A lysine stands out from the helical surface studied here, a positive charge among glutamates, amides and hydrophobic side chains. It belongs to the target, prefoldin subunit alpha from a Candidatus Lokiarchaeota archaeon, and the binder is a nanobody. All structures and binding effects described here, however plausible, are computed rather than measured.

Target: MDNSNPAQGTDPQALQNEYARIAVSLRQLEEQMNAIESQLGMISNNIEMYEIAKKTVENIKDLEEGAEVLFPIGDIVLAKAKILDPKNFIVNIGADISMEKDAQGAIAYLDKNIELLNNTIVQIQEEAKKVIQQIQMLEGRKNEIARSLGGPQVPSG

Starting nanobody: QVQLVESGGGLVQPGGSLRLSCAASGSSALIFEMGWYRQAPGEQRESVASMTASTIANYADSVKGRFTISRDNAKNTVALQMNSLKPEDTAVYYCHAEAIRRYRLVDYWGQGTQVTVSS

Backbone model:
Amino acid sequence: MDNSNPAQGTDPQALQNEYARIAVSLRQLEEQMNAIESQLGMISNNIEMYEIAKKTVENIKDLEEGAEVLFPIGDIVLAKAKILDPKNFIVNIGADISMEKDAQGAIAYLDKNIELLNNTIVQIQEEAKKVIQQIQMLEGRKNEIARSLGGPQVPSG
Amino acid sequence: QVQLVESGGGLVQPGGSLRLSCAASGSSALIFEMGWYRQAPGEQRESVASMTASTIANYADSVKGRFTISRDNAKNTVALQMNSLKPEDTAVYYCHAEAIRRYRLVDYWGQGTQVTVSS
Repeated sequence: MDNSNPAQGTDPQALQNEYARIAVSLRQLEEQMNAIESQLGMISNNIEMYEIAKKTVENIKDLEEGAEVLFPIGDIVLAKAKILDPKNFIVNIGADISMEKDAQGAIAYLDKNIELLNNTIVQIQEEAKKVIQQIQMLEGRKNEIARSLGGPQVPSG
Repeated sequence: QVQLVESGGGLVQPGGSLRLSCAASGSSALIFEMGWYRQAPGEQRESVASMTASTIANYADSVKGRFTISRDNAKNTVALQMNSLKPEDTAVYYCHAEAIRRYRLVDYWGQGTQVTVSS
């Protein structure tokens, strides 16, 4: 029996059983893709926040001590404040630990984290391409089975 | 859904330079590859340059050494620096993106920008 020719010589009940197994596998792969897309979205949001932080540090470092700025309280309220020290920044490096850095040091730390996150995105995108290829292969096999069984019957999900 | 907006085309003399830019809507993490294609009158659309999410650039042989692709994942943009332009580079240049939609890789295209290299 040549298993590489799935429609040849195969009884219809076996084809229906394979069709059902493919439907389960497709749902599992779709759930995996939803998780991947959520993970990519979360990483992208972190990168955006680091880029905004970089721009803010770049803007502050050129201010004079005591310069007036607007401090946001939520989305729509601003308080007036003065910058005590525009040359040094407190950087949270994880686990409730913070370090003091000058503007160059703070920007370098942000750049390092952005680079690490971009590398993670590339790795996850490579995983996603493999899952998409599996989905496409299974959809192709499912369509072959449907044709062998006398035309498209569209099972819900 | 991804939308692509190109800019930077124009008329330039042989040996000159142009910089094309393209901005993509949507999350950059869902855009796997960005690049540029071109189509001269009466010819098929051909790949010019492409770049994966970070560092891997590919170039057509006819532009290697003269064109440089760059990508800014944070701004969701791709640019093509075109130097030492030749009349043979005259074409409509299209921004291209490969992105995920509904569990598939999908190709998205800009409307194109004309580049004309003529004395």

Numbering is sequential along each chain, without an antibody scheme. The lysine is the target's Lys129, which initially forms a salt bridge with the binder's Glu98. Each candidate carries one binder mutation and is compared with the reference, the best design so far.

## Candidate 1

What does threonine 52 to valine do in CDR2?

Result: The candidate ranks better and becomes the reference. Thr52 has no steady target contact, whereas valine grazes the target's Val122 and Gln125. Replacing a hydroxyl with a methyl may suit the nonpolar Val122.

CDR1 contacts also change. Leu30 and Phe32 gain packing on the target's Glu37 and Leu40, respectively. Ser27 loses its hydrogen bond to the target's Ser44, and Ala29 loses its packing on Ile121 and backbone hydrogen bond to Gln125.

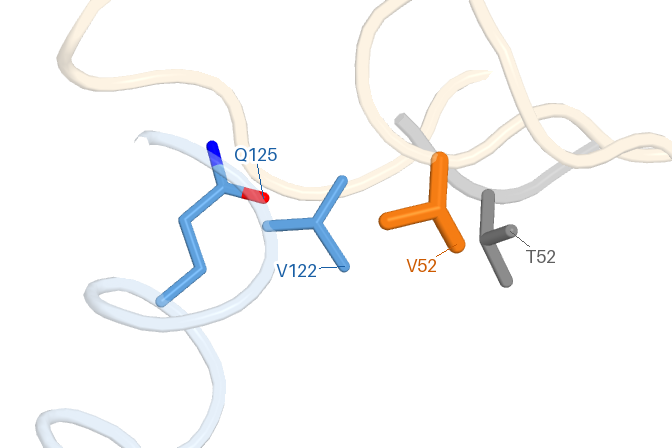
Threonine 52 to valine, with the old side chain gray, the new one orange and the target's Val122 and Gln125 blue. In every panel, a dashed line is a polar contact in that particular model; the text goes by what most predictions agree on, which may be fewer bonds.

## Candidate 2

Does isoleucine 56 to leucine matter in CDR2?

Result: The predicted effect is neutral, and the reference stays. Both isomers only brush the target's Val122, so their branching probably matters little.

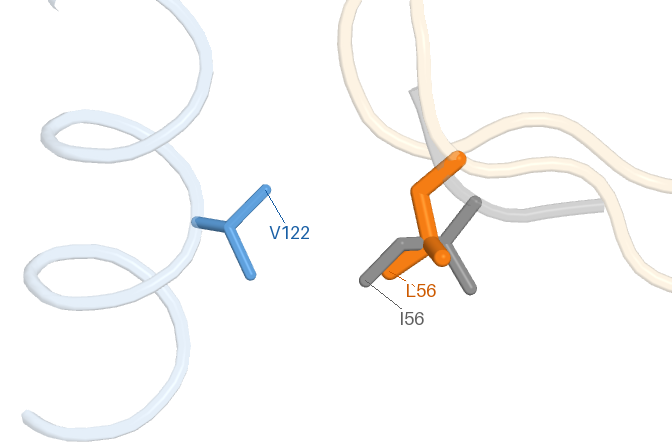
Isoleucine 56 to leucine beside the target's Val122.

## Candidate 3

What follows from alanine 53 to glycine in CDR2?

Result: This candidate is strongly disfavored by the calculation and is dropped. Ala53 lightly touches the target's Asn118, Ile121 and Val122, while the glycine variant cannot be placed reliably. Glycine removes a methyl and frees the backbone, but such faint contacts do not explain so large a change.

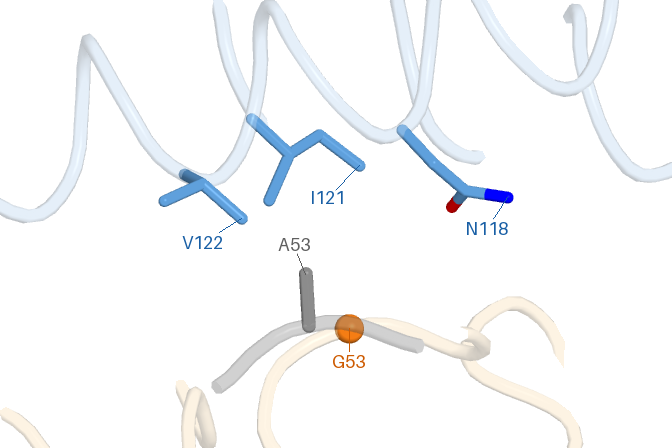
Alanine 53 to glycine near the target's Asn118, Ile121 and Val122.

## Candidate 4

How does isoleucine 31 to glutamate fare in CDR1?

Result: It is expected to be a much weaker binder and is set aside. Ile31 only skims the target's Gln125, and glutamate yields no dependable complex. A negative charge may be unwelcome at this glutamate-rich site, or may disturb the loop.

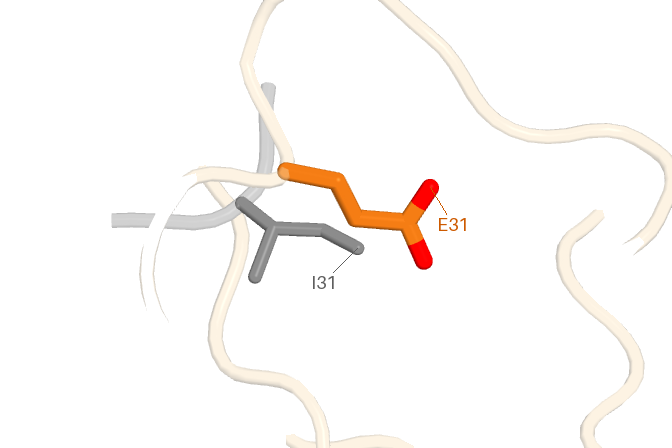
Isoleucine 31 to glutamate, with no target residue close enough to draw.

## Candidate 5

What happens with leucine 105 to arginine in CDR3?

Result: The predicted effect is strongly negative, so leucine stays. Leu105 packs against the target's Lys129 and Ile132, whereas the arginine variant has no trustworthy binding geometry. Arginine would probably put like charges together and spoil a hydrophobic contact.

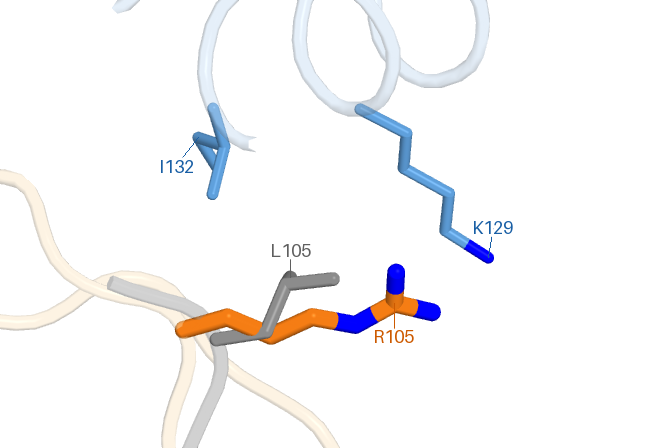
Leucine 105 to arginine, laid onto the earlier design's pose, with the target's Lys129 and Ile132.

## Candidate 6

What about isoleucine 31 to threonine in CDR1?

Result: The candidate ranks about the same and is not adopted. Threonine grazes the target's Gln125 as isoleucine does, and the binder's Ile100 gains packing on the target's Glu37. Position 31 apparently accepts a neutral, beta-branched side chain, whether polar or not.

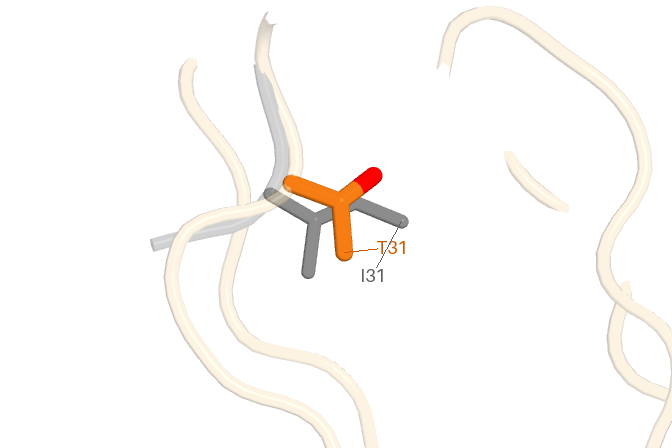
Isoleucine 31 to threonine, with no target residue within drawing range.

## Candidate 7

How does leucine 105 to proline affect the design?

Result: The variant is predicted to bind far more weakly and is discarded. Leucine's packing on the target's Lys129 and Ile132 gives way to an uncertain placement. Proline has less reach and constrains the backbone, which may distort CDR3.

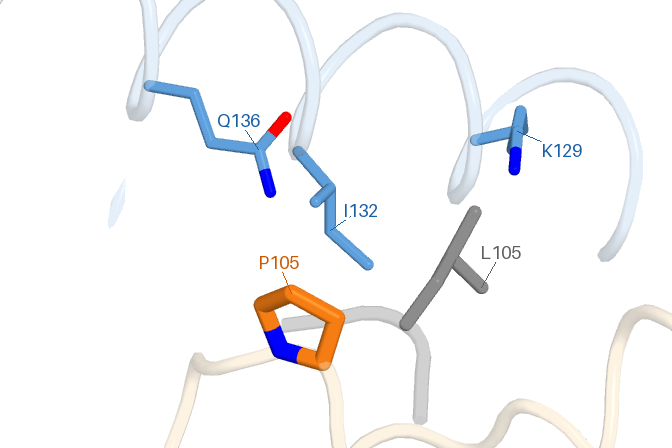
Leucine 105 to proline near the target's Lys129, Ile132 and Gln136.

## Candidate 8

What comes of phenylalanine 32 to tyrosine in CDR1?

Result: It ranks far worse, leaving the reference in place. Phe32 rests against the target's Leu40, Gln125, Ala128 and Lys129, but tyrosine gives no reliable arrangement. The added hydroxyl may lack room or a hydrogen-bond partner there.

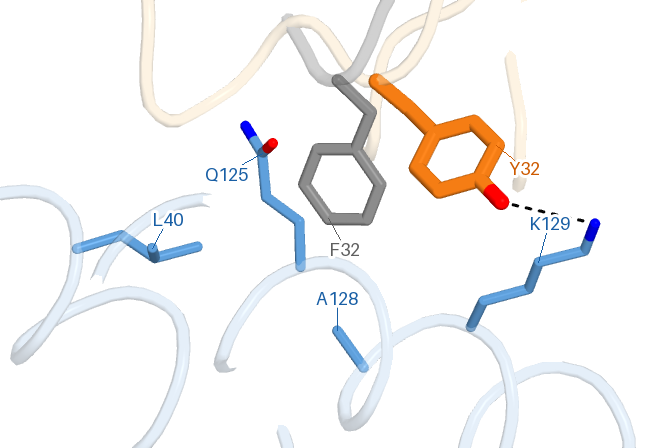
Phenylalanine 32 to tyrosine among the target's Leu40, Gln125, Ala128 and Lys129.

## Candidate 9

What is the effect of valine 52 to tryptophan in CDR2?

Result: The calculation strongly disfavors it, and valine remains. Valine sits lightly against the target's Val122 and Gln125, while the tryptophan variant cannot be positioned with confidence. The large indole ring probably exceeds the available space.

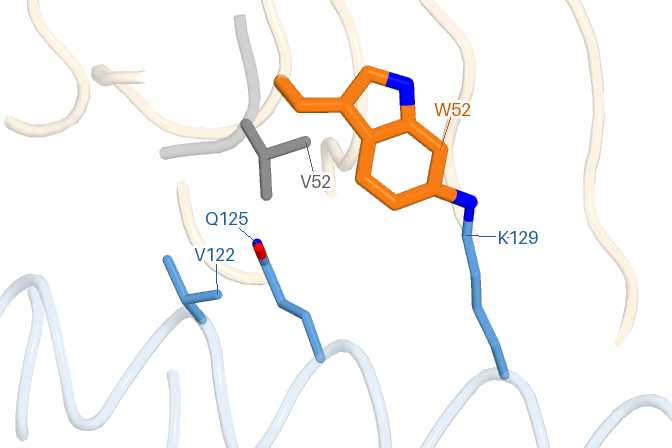
Valine 52 to tryptophan near the target's Val122, Gln125 and Lys129.

## Candidate 10

How does phenylalanine 32 to leucine compare?

Result: The candidate is predicted to bind more tightly and becomes the reference. Leucine gives up the ring's packing on the target's Leu40, Ala128 and Lys129, but retains it on Gln125 and adds a backbone hydrogen bond to that residue. The binder's Ile56 also gains packing on the target's Asn118. Taken with the tyrosine result, this suggests a tight spot where a smaller side chain lets the loop settle.

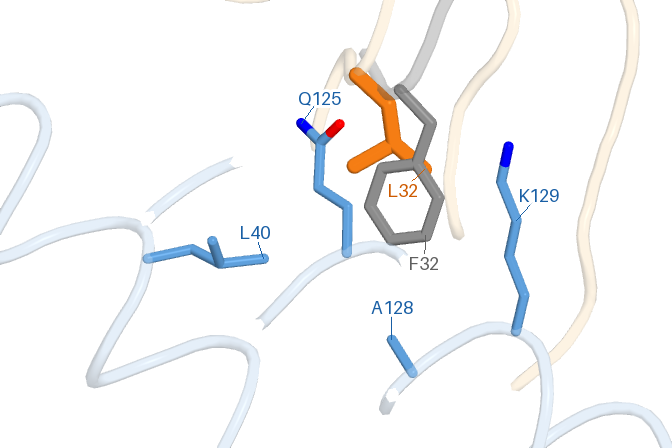
Phenylalanine 32 to leucine with the target's Leu40, Gln125, Ala128 and Lys129.

## Candidate 11

What does isoleucine 100 to arginine do in CDR3?

Result: A much weaker binder is expected, so the mutation is dropped. Ile100 lies against the target's Met33 and Ile132, and arginine leaves the binding mode unresolved. A long, charged side chain likely suits these hydrophobic partners poorly, even with the target's Glu37 nearby.

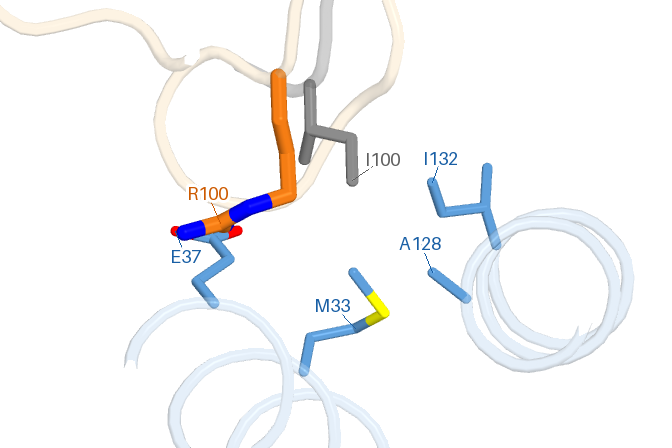
Isoleucine 100 to arginine, laid onto the earlier design's pose, with the target's Met33, Glu37, Ala128 and Ile132.

## Candidate 12

Does serine 54 to threonine make a difference in CDR2?

Result: Predicted binding is essentially unchanged, and serine is kept. Both residues make only glancing contact with the target's Ile47, Glu51 and Asn118. Threonine preserves the hydroxyl, and its extra methyl seems to add little.

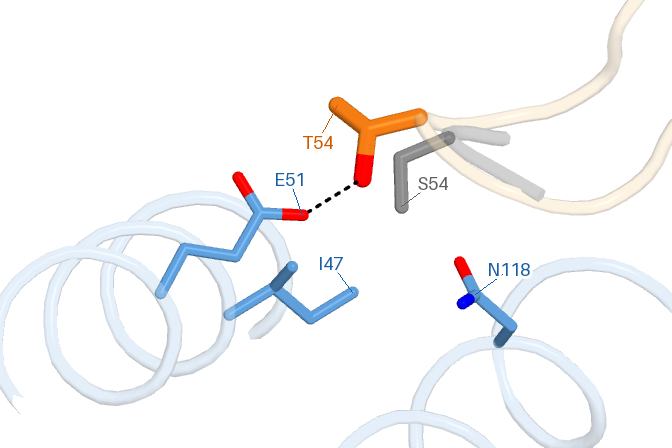
Serine 54 to threonine near the target's Ile47, Glu51 and Asn118.

## Candidate 13

Where does leucine 105 to phenylalanine lead?

Result: The candidate ranks far worse and is not kept. The ring retains leucine's packing on the target's Lys129 and Ile132 and also reaches Ala128, but the binder's Glu98 loses its salt bridge to Lys129. The added bulk may disrupt that charge pair. With arginine and proline also disfavored, this position appears to need leucine's size and shape.

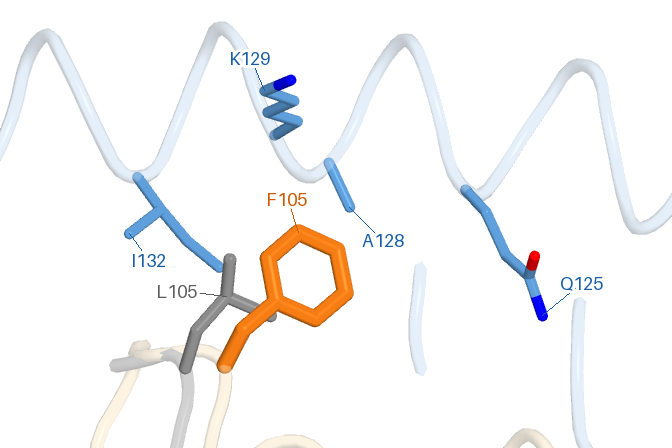
Leucine 105 to phenylalanine with the target's Gln125, Ala128, Lys129 and Ile132.

## Candidate 14

What does alanine 53 to glycine do in the current reference?

Result: This time the predicted effect is positive, and the candidate becomes the reference. Ala53 now packs on the target's Ile121, whereas glycine just brushes Ile121 and Asn118. The binder's Thr55 gains packing on Asn118.

This design differs from candidate 3 only in having leucine at position 32. That change may reseat the nanobody so that removing the methyl lets CDR2 approach the helix.

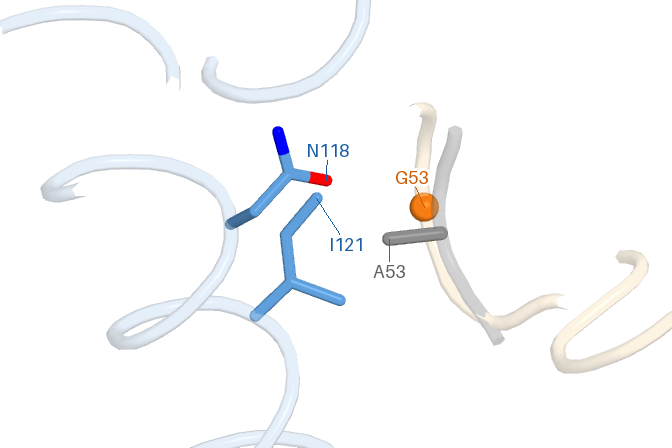
Alanine 53 to glycine beside the target's Asn118 and Ile121.

## Candidate 15

How does leucine 30 to threonine fare in CDR1?

Result: It is favored by the calculation and is carried forward. Leu30 packs on the target's Glu37 and Leu40. Threonine lets go of Leu40 but keeps the packing on Glu37 and adds a hydrogen bond to it, while the binder's Ile100 also gains packing on Glu37. A short hydroxyl-bearing side chain plausibly complements the carboxylate better than leucine does.

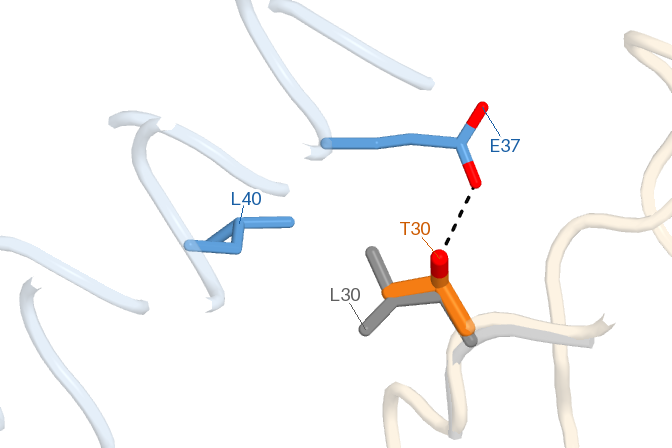
Leucine 30 to threonine with the target's Glu37 and Leu40.

## The resulting design

Candidate 15 is the best overall and ranks far better than the start, with a confidently predicted interface. It combines threonine 52 to valine, phenylalanine 32 to leucine, alanine 53 to glycine and leucine 30 to threonine.

Final nanobody: QVQLVESGGGLVQPGGSLRLSCAASGSSATILEMGWYRQAPGEQRESVASMVGSTIANYADSVKGRFTISRDNAKNTVALQMNSLKPEDTAVYYCHAEAIRRYRLVDYWGQGTQVTVSS

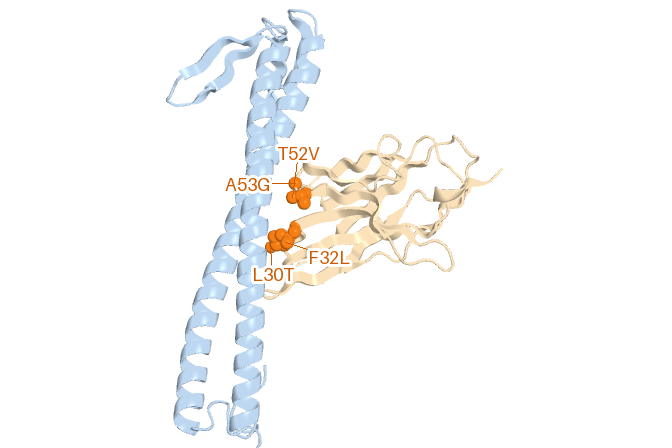
The whole final complex, with the target pale blue, the binder pale orange and side chains that differ from the start as orange spheres.

## What this target wants

In CDR3, the predictions favor aliphatic side chains: Ile100 against the target's Met33, Glu37 and Ile132, and Leu105 against Lys129 and Ile132, with Glu98 keeping its salt bridge to Lys129. The binder's Tyr103, never varied, packs on the target's Glu30, Met33 and Asn34 and hydrogen-bonds to Asn34.

In CDR1, they favor a small hydrogen-bond donor, Thr30, facing the target's Glu37, and a moderately sized hydrophobic residue, Leu32, at Gln125. In CDR2, they favor compact Val52 and, with Leu32 present, Gly53. The binder's Ser54 and Thr55 then hydrogen-bond to the target's Asn118, Ser54 also bonds to Glu51, and Ile56 packs on Asn118.

The predictions argue against glutamate at binder position 31, tyrosine at 32, tryptophan at 52, arginine at 100, and arginine, proline or phenylalanine at 105. Overall, they favor compact side chains and well-placed hydrogen bonds over added bulk.